# Side-chain changes in a minibinder against RlpA

The starting design was a largely helical minibinder of 79 residues, modelled against the bacterial endolytic peptidoglycan transglycosylase RlpA. All structures and binding effects described here were predicted by computation, and none is an experimental finding.

Target sequence: MLPTPAAPSLELDIEPIAGGVASYYGRHLAGARTASGQRFNPDALTCAHRTLAFGTKVQVTNPANGESVVVTVNDRGPFHGNRVIDLSHAAAEEIGILGKGSSKVELAVLND

Starting binder: QPFSFAENLSPSDHIGVLRALVYRATPEDMRELMRNPEFVSDFIRVFEELEKSGELEKNLTEEEIRNLREKYEAMRRLQ

Backbone model:
């Protein structure tokens, strides 16, 4: 058995936060200004969240398939119902929720 | 958690929320939001403050402001 090299570990602190229903942006919103003032890019890994500070990194996990993606908060919403996060198209694709309208997810903040 | 303006304290955050309401709040979203007196009060206060400071005109298009003014007038009728 070879010893594991003593390399620096880059383990991020992950803090679970309230999960719930996720949806995702339509691609027709490409180029629209988000709440942060950035332009929505459907191919970037971004999200809308009601309260998390802009720039916060969030790990989004689809418990149905175990896939995860890290997104950056750059927008506000969703505004109605039990939805807790809206994902960019790319993020929704990464965790396999495209075509499902909405899906339950687990959320965690990445603390640096 | 219900949506709240209080957690978006900077003027740029408030402009961003107003813009998101224009583009991403459905009629059903707006009906639910308008049933919340705290939201109505916050929207009116934020809209008036940004209007007085010139931040609405500086940061939003005429069309966006027109949409928001319609919402503002509707909320004022609830007061």
């Amino acid at each position: 058995m070879l010893p594991t090299p003593a390399a620096p570990s880059l383990e991020l602190d992950i803090e679970p936060i309230a999960g719930g229903v996720a949806s995702y942006y339509g691609r027709h919103l490409a180029g629209a200004r988000t709440a942060s003032g950035q332009r929505f890019n459907p191919d970037a890994l971004t999200c809308a969240h009601r309260t998390l500070a802009f720039g916060t990194k969030v790990q989004v996990t689809n418990p149905a398939n175990g896939e995860s993606v890290v997104v950056t908060v750059n927008d506000r919403g969703p505004f109605h119902g039990n939805r807790v996060i809206d994902l960019s198209h790319a993020a929704a694709e990464e965790i396999g929720i495209l075509g499902k309208g909405s899906s339950k997810v687990e959320l965690a903040v990445l603390n640096d | 958690q219900p949506f709240s303006f209080a957690e978006n304290l900077s003027p740029s955050d408030h402009i961003g929320v107003l813009r998101a309401l224009v583009y991403r709040a459905t009629p059903e979203d707006m009906r639910e939001l308008m049933r919340n007196p705290e939201f109505v009060s916050d929207f009116i206060r934020v809209f008036e403050e940004l209007e007085k400071s010139g931040e609405l005109e500086k940061n939003l298009t005429e069309e966006e402001i027109r949409n928001l003014r319609e919402k503002y007038e509707a909320m004022r009728r609830l007061q």

On the binder's first helix, R24 formed salt bridges with target D75 and D86, and D13 paired with target R76. Binder F3, A20, L21 and L33 gathered around target F79. The N-terminal loop ran past target R50 and T51, while the second helix met target H80.

Each mutant was made from, and compared with, the best design up to that point, called the reference.

## Mutant 1: P2D/D13S/R24K

Binder P2 grazed target R50, and D13 paired with target R76. Besides its salt bridges, R24 lay against target Y25 and F79 and hydrogen-bonded to the R76 backbone. Predicted affinity decreased sharply, and the mutant could not be placed reliably. Lysine keeps the charge but lacks arginine's broad hydrogen-bonding group, a plausible cause, although the other changes may have contributed.

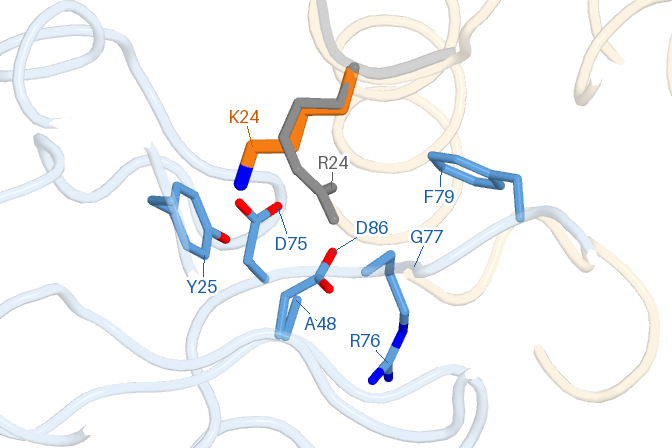
R24K overlaid on the reference pose, with the old side chain gray, the new one orange and target residues, including D75 and D86, blue. Only one of the repeated predictions is pictured each time, with dashes for its possible hydrogen bonds; the discussion ignores those that don't recur across predictions.

## Mutant 2: R19G/L33E

In the first helix, R19 lay against the like-charged target R33, and in the second, binder L33 touched target F79. The pair came out far behind in the prediction, with no dependable binding mode. Glycine may have loosened the helix, or glutamate may have been a poor neighbor for the aromatic ring.

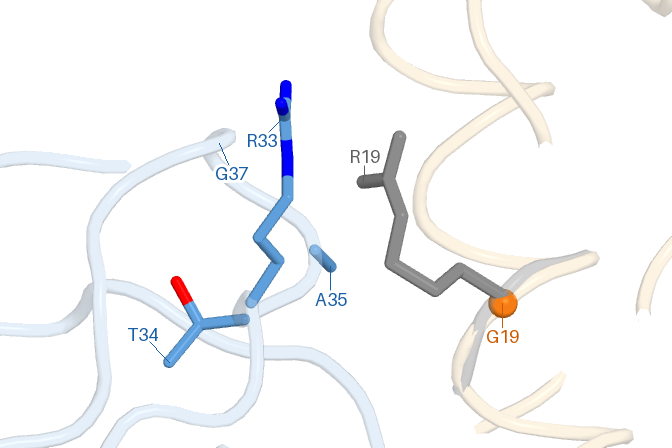
R19G overlaid on the reference pose, near target R33 and T34.

## Mutant 3: F3W

F3, in the binder's N-terminal loop, rested against target R50 and F79. Tryptophan was computed to be unfavorable, and the pose became uncertain. Its larger ring system probably fitted this space less well.

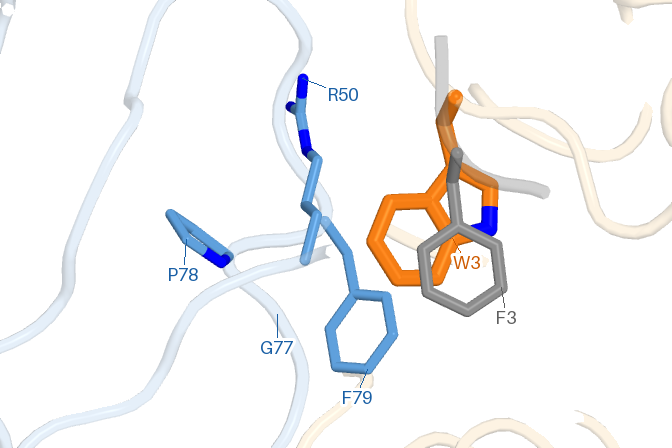
F3W with target R50, P78 and F79.

## Mutant 4: F3Y/R24Q/A25G

Binder F3 contacted target R50 and F79, R24 bridged target D75 and D86, and A25, just past the first helix, brushed F79. The result was a large predicted loss, without a well-defined complex. Neutral glutamine cannot form those salt bridges, which could explain the loss, but the added hydroxyl and the flexible glycine were not tested separately.

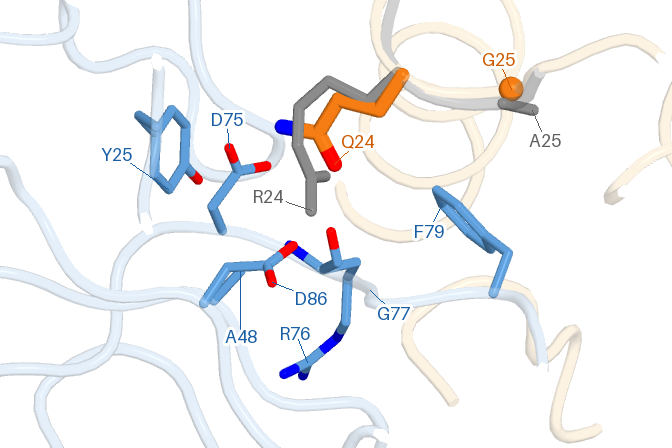
R24Q and A25G overlaid on the reference pose, with target D75, F79 and D86.

## Mutant 5: L21K

L21, on the binder's first helix, belonged to the nonpolar cluster around target F79. With lysine there, the design underperformed badly in silico and had no reliable placement. The likely cost was burying a charge against the ring.

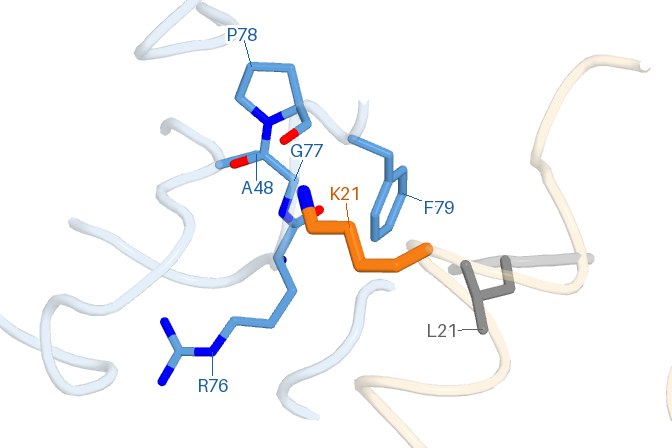
L21K overlaid on the reference pose, beside target P78 and F79.

## Mutant 6: G16R

G16, in the first helix, made only glancing contact with target A35. Arginine was computed to be strongly unfavorable, leaving the binding mode unresolved. The helix may pass too close to the target here to admit a long side chain.

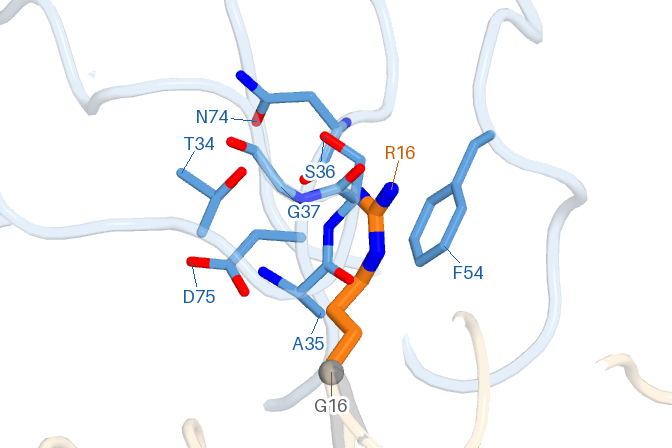
G16R overlaid on the reference pose, near target A35, F54 and N74.

## Mutant 7: L21V

Binder L21, which touched target F79, was shortened to valine. Predicted affinity was about the same, and the starting design remained the reference. V21 still reached F79, though binder E32 lost its hydrogen bond to target H80. Taken with L21K, this suggested that nonpolar character mattered more here than exact size.

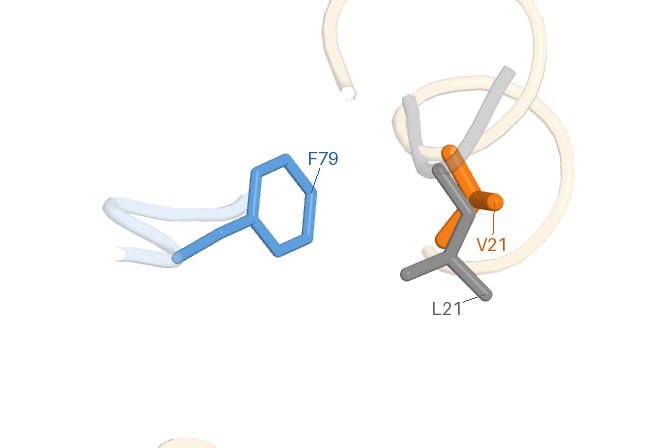
L21V with target F79.

## Mutant 8: R19E/E32D

Binder R19 sat beside target R33, and E32, on the second helix, hydrogen-bonded to target H80. The mutant fell far behind in the prediction and yielded no trustworthy pose. Reversing the charge might have been expected to relieve repulsion, but the loss of arginine's packing or the shorter reach of aspartate may have outweighed any benefit.

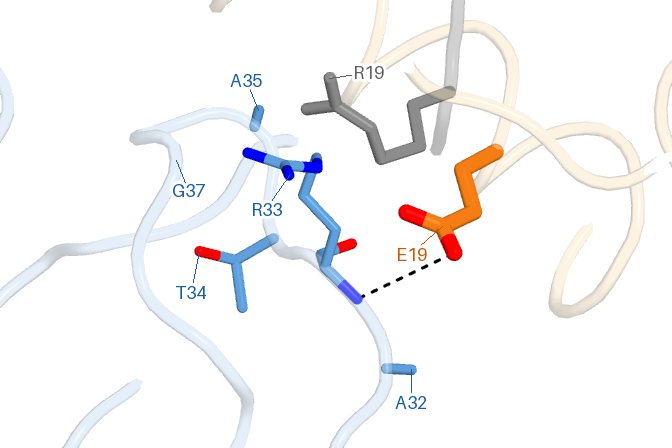
R19E with target A32, R33 and T34.

## Mutant 9: N8Q/V46I/E62P

Binder loop residue N8 lightly touched target R50 and R76, whereas V46 and E62, in the third and fifth helices, had no persistent target contact. Predicted affinity increased, and this mutant became the reference. Q8 hydrogen-bonded to the backbone of target R50, while binder R24 lost contact with target F79. Glutamine's extra reach may have helped, although I46 and P62, still off the interface, could have acted through the fold.

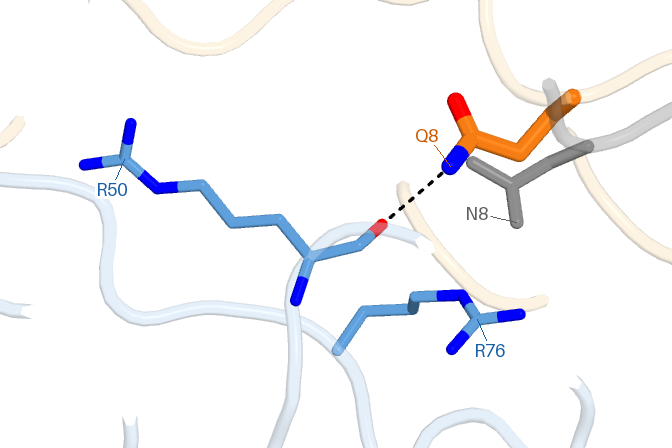
N8Q with target R50 and R76.

## Mutant 10: E57K

E57, in the binder's fourth helix, made no lasting contact with the target. The charge reversal was essentially neutral in the prediction and was not kept. K57 also stayed off the interface, although binder R24 regained contact with target F79.

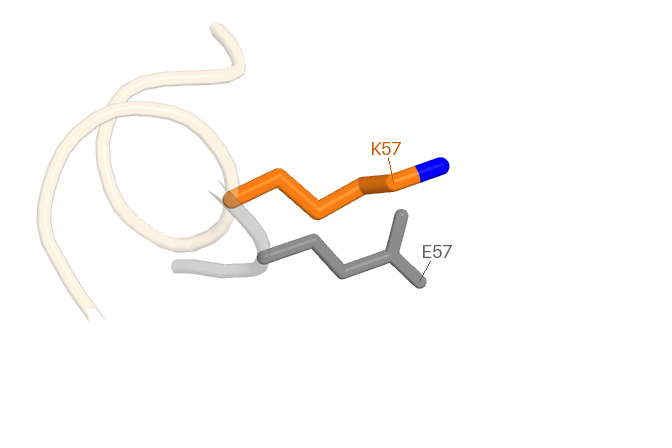
E57K, with no target residue near enough to draw.

## Mutant 11: S10T/L60F

Both changes fell in binder loops, where S10 had no regular target partner and L60 skimmed target R33. The mutant outperformed the reference in silico and replaced it. Neither new side chain engaged the target steadily, but binder R19 gained contact with target T34. Any benefit was probably indirect and could not be assigned to either change.

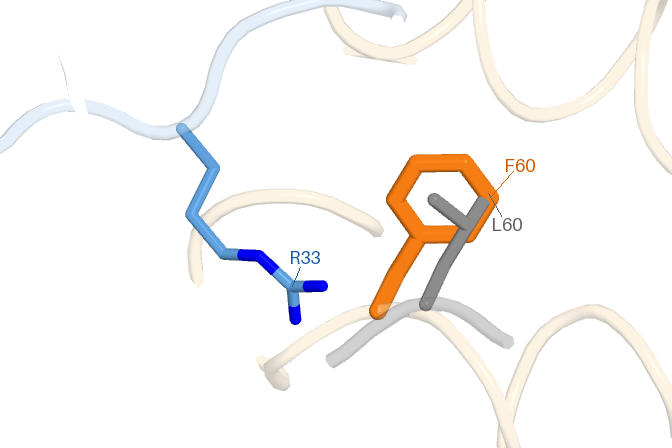
L60F with target R33.

## Mutant 12: E57K

Binder E57, still off the interface, was changed to lysine in the updated reference. This time the change gave a predicted loss. K57 found no target partner, and binder R24 lost its packing against target D75. These contacts did not clearly explain why the same change behaved differently in the two backgrounds.

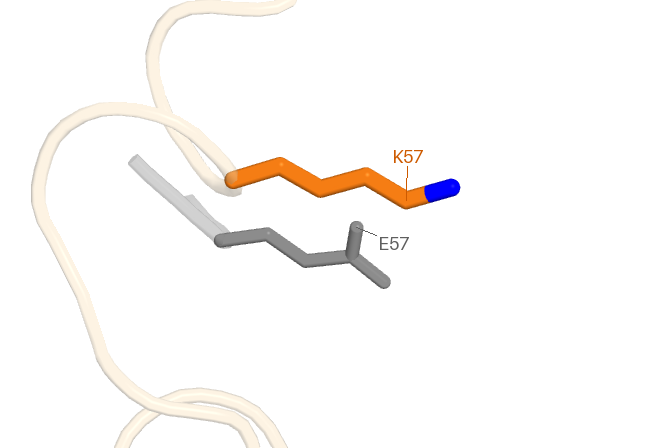
E57K, with no target residue within drawing range.

## Mutant 13: L9K

L9, in the loop before the first helix, had no stable contact with the target. Lysine came out ahead in the prediction and was carried forward. K9 likewise made no steady contact. Binder R24 gained packing with target L29 and lost it with D75, and binder R19 lost contact with target T34. A polar residue may have suited this loop better, but the contacts offered no clear explanation.

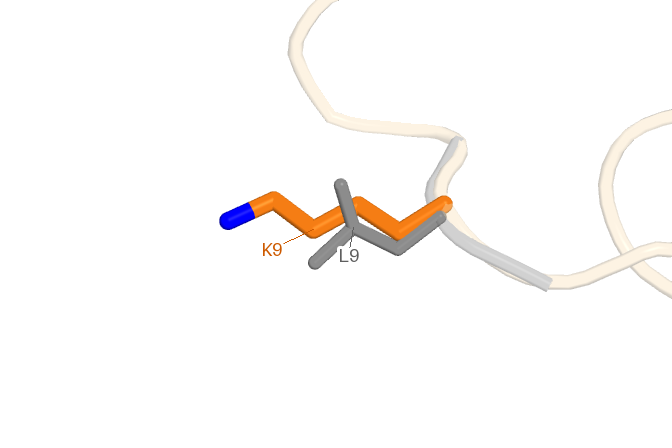
L9K, with no target residue close enough to show.

## Mutant 14: G16L

Binder G16, lying just against target A35, was replaced with leucine. Predicted affinity dropped steeply, and no convincing pose emerged. Because a nonpolar side chain fared as poorly as arginine had, crowding seemed a likelier cause than charge.

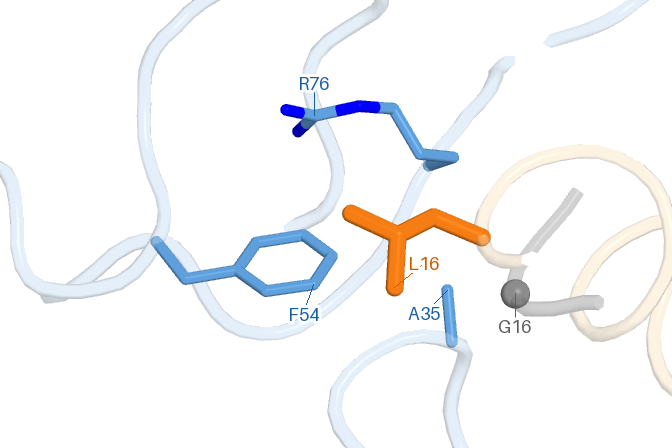
G16L with target A35, F54 and R76.

## Mutant 15: G16D/V17F/A20G

Along one face of the first helix, G16 grazed target A35, V17 touched target R76, and A20 touched both R76 and F79. The combination was computed to be highly unfavorable, and its placement was uncertain. Added bulk at positions 16 and 17 could have pushed the helix away, while glycine at 20 removed a contacting methyl group.

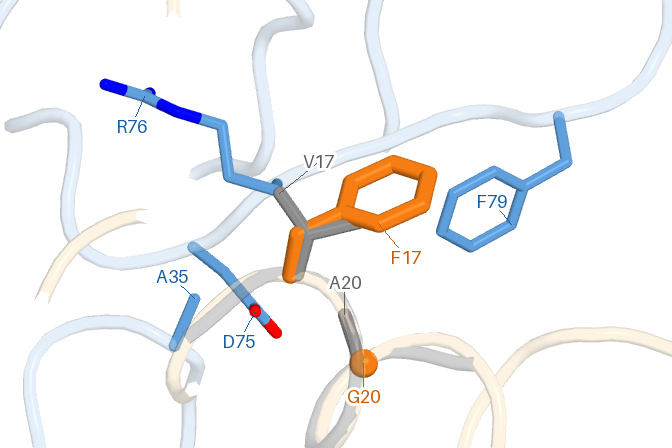
A20G and V17F overlaid on the reference pose, with target A35, R76 and F79.

## Mutant 16: F3R/R19W

Binder F3 lay against target R50 and F79, and R19 against target R33. A large predicted loss followed, with the complex poorly defined. Arginine at position 3 would trade an aromatic contact for a like charge beside R50, and tryptophan may have crowded R33. The two effects were not separated.

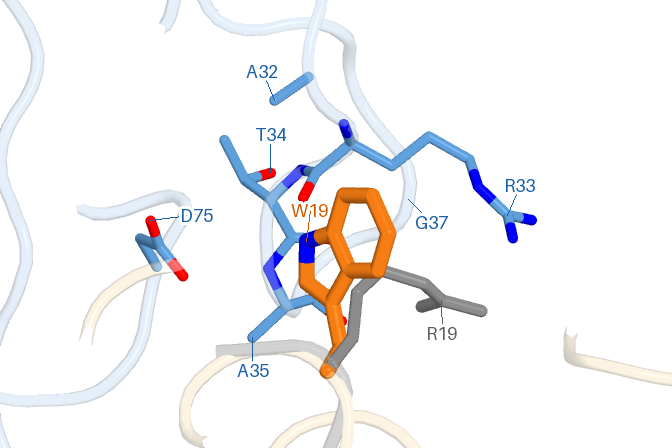
R19W overlaid on the reference pose, near target R33, T34 and A35.

## Mutant 17: G16D

Aspartate alone replaced binder G16, next to target A35. The mutant underperformed by a wide margin in silico and could not be positioned with confidence. This change was therefore enough to cause a loss like that of mutant 15. Positive, nonpolar and negative replacements had all fared badly, pointing to a lack of room.

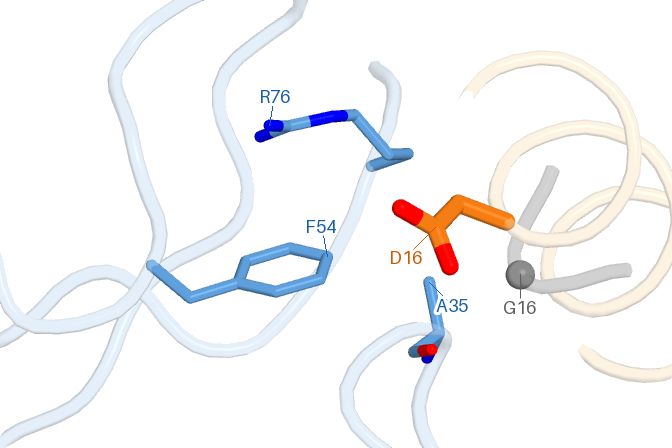
G16D with target A35, F54 and R76.

## Mutant 18: P2D

P2, near the binder's N terminus, had only marginal contact with target R50. Aspartate produced a predicted gain and was adopted into the reference. D2 lay against target H80 and hydrogen-bonded both to it and to the backbone of target G81, while binder F3 gained a backbone-to-backbone hydrogen bond with target F79. In exchange, binder A20 lost contact with F79, E28 with H80, and E32 its bond to the G81 backbone.

Replacing proline probably let the binder's loop settle along the target's and supplied a hydrogen-bond acceptor. The result also suggested that D13S or R24K had driven the loss in mutant 1, although the background differed.

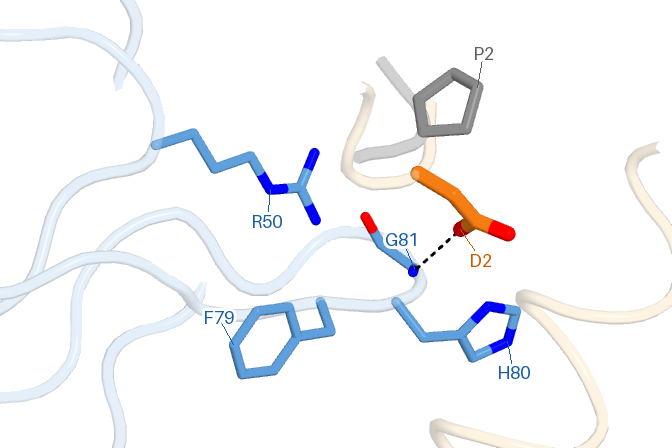
P2D with target R50, F79, H80 and G81.

## Mutant 19: A20M

A20, on the first helix, rested against target R76. Methionine decreased predicted affinity greatly and left no reliable pose, so it was not kept. The longer side chain probably did not fit between the helix and the target.

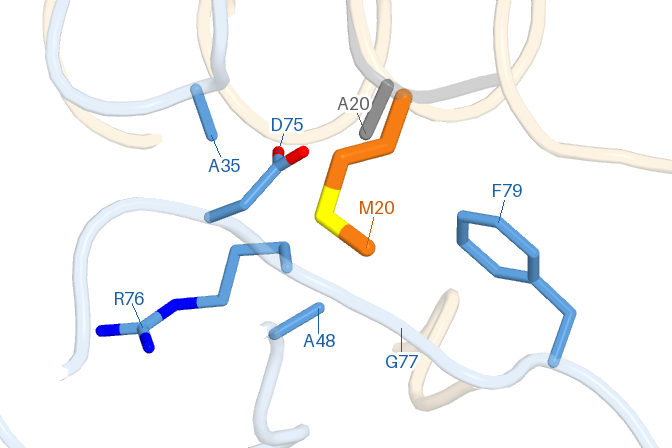
A20M overlaid on the reference pose, with target D75, R76 and F79.

## The resulting design

Mutant 18 was the best design overall and came out far ahead of the start in the prediction, with a confidently modelled interface. It carried P2D/N8Q/L9K/S10T/V46I/L60F/E62P.

Final binder: QDFSFAEQKTPSDHIGVLRALVYRATPEDMRELMRNPEFVSDFIRIFEELEKSGELEKNFTPEEIRNLREKYEAMRRLQ

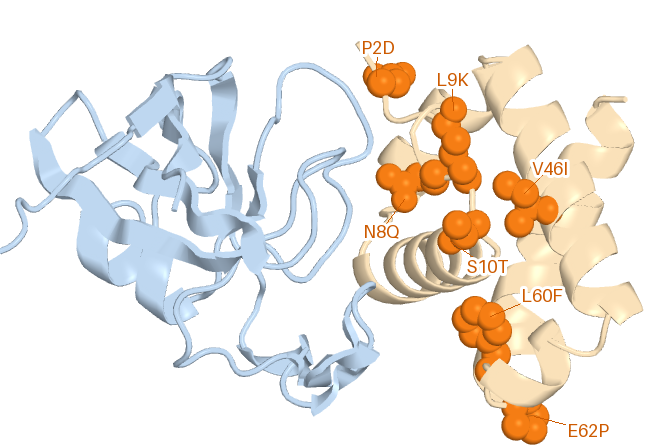
The final complex, with the target pale blue, the binder pale orange and side chains that differ from the start as orange spheres.

## What the predictions favored

The modelled interface rested on a charged anchor and a nonpolar cluster. Binder R24 paired with target D75 and D86, and both mutants that replaced it fell far behind, though each carried other changes. Binder F3, L21, A25 and L33 surrounded target F79. Phenylalanine was preferred to tryptophan at position 3, and position 21 accepted leucine or valine but not lysine.

At the edge of the site, the predictions favored polar side chains able to reach the target's loops. Aspartate at binder position 2, bonded to target H80 and G81, was the clearest case. Glutamine at position 8, bonded to the backbone of target R50, was supported only as part of a combination. The other retained changes made no steady target contact.

Where the first helix passed target A35 and R76, the predictions favored very small residues: glycine at binder position 16 and alanine at 20. They also supported keeping binder R19 despite its like-charged neighbor, although it was never changed alone. The clearest things to avoid were added bulk at positions 16 and 20 and a charge within the nonpolar cluster around target F79.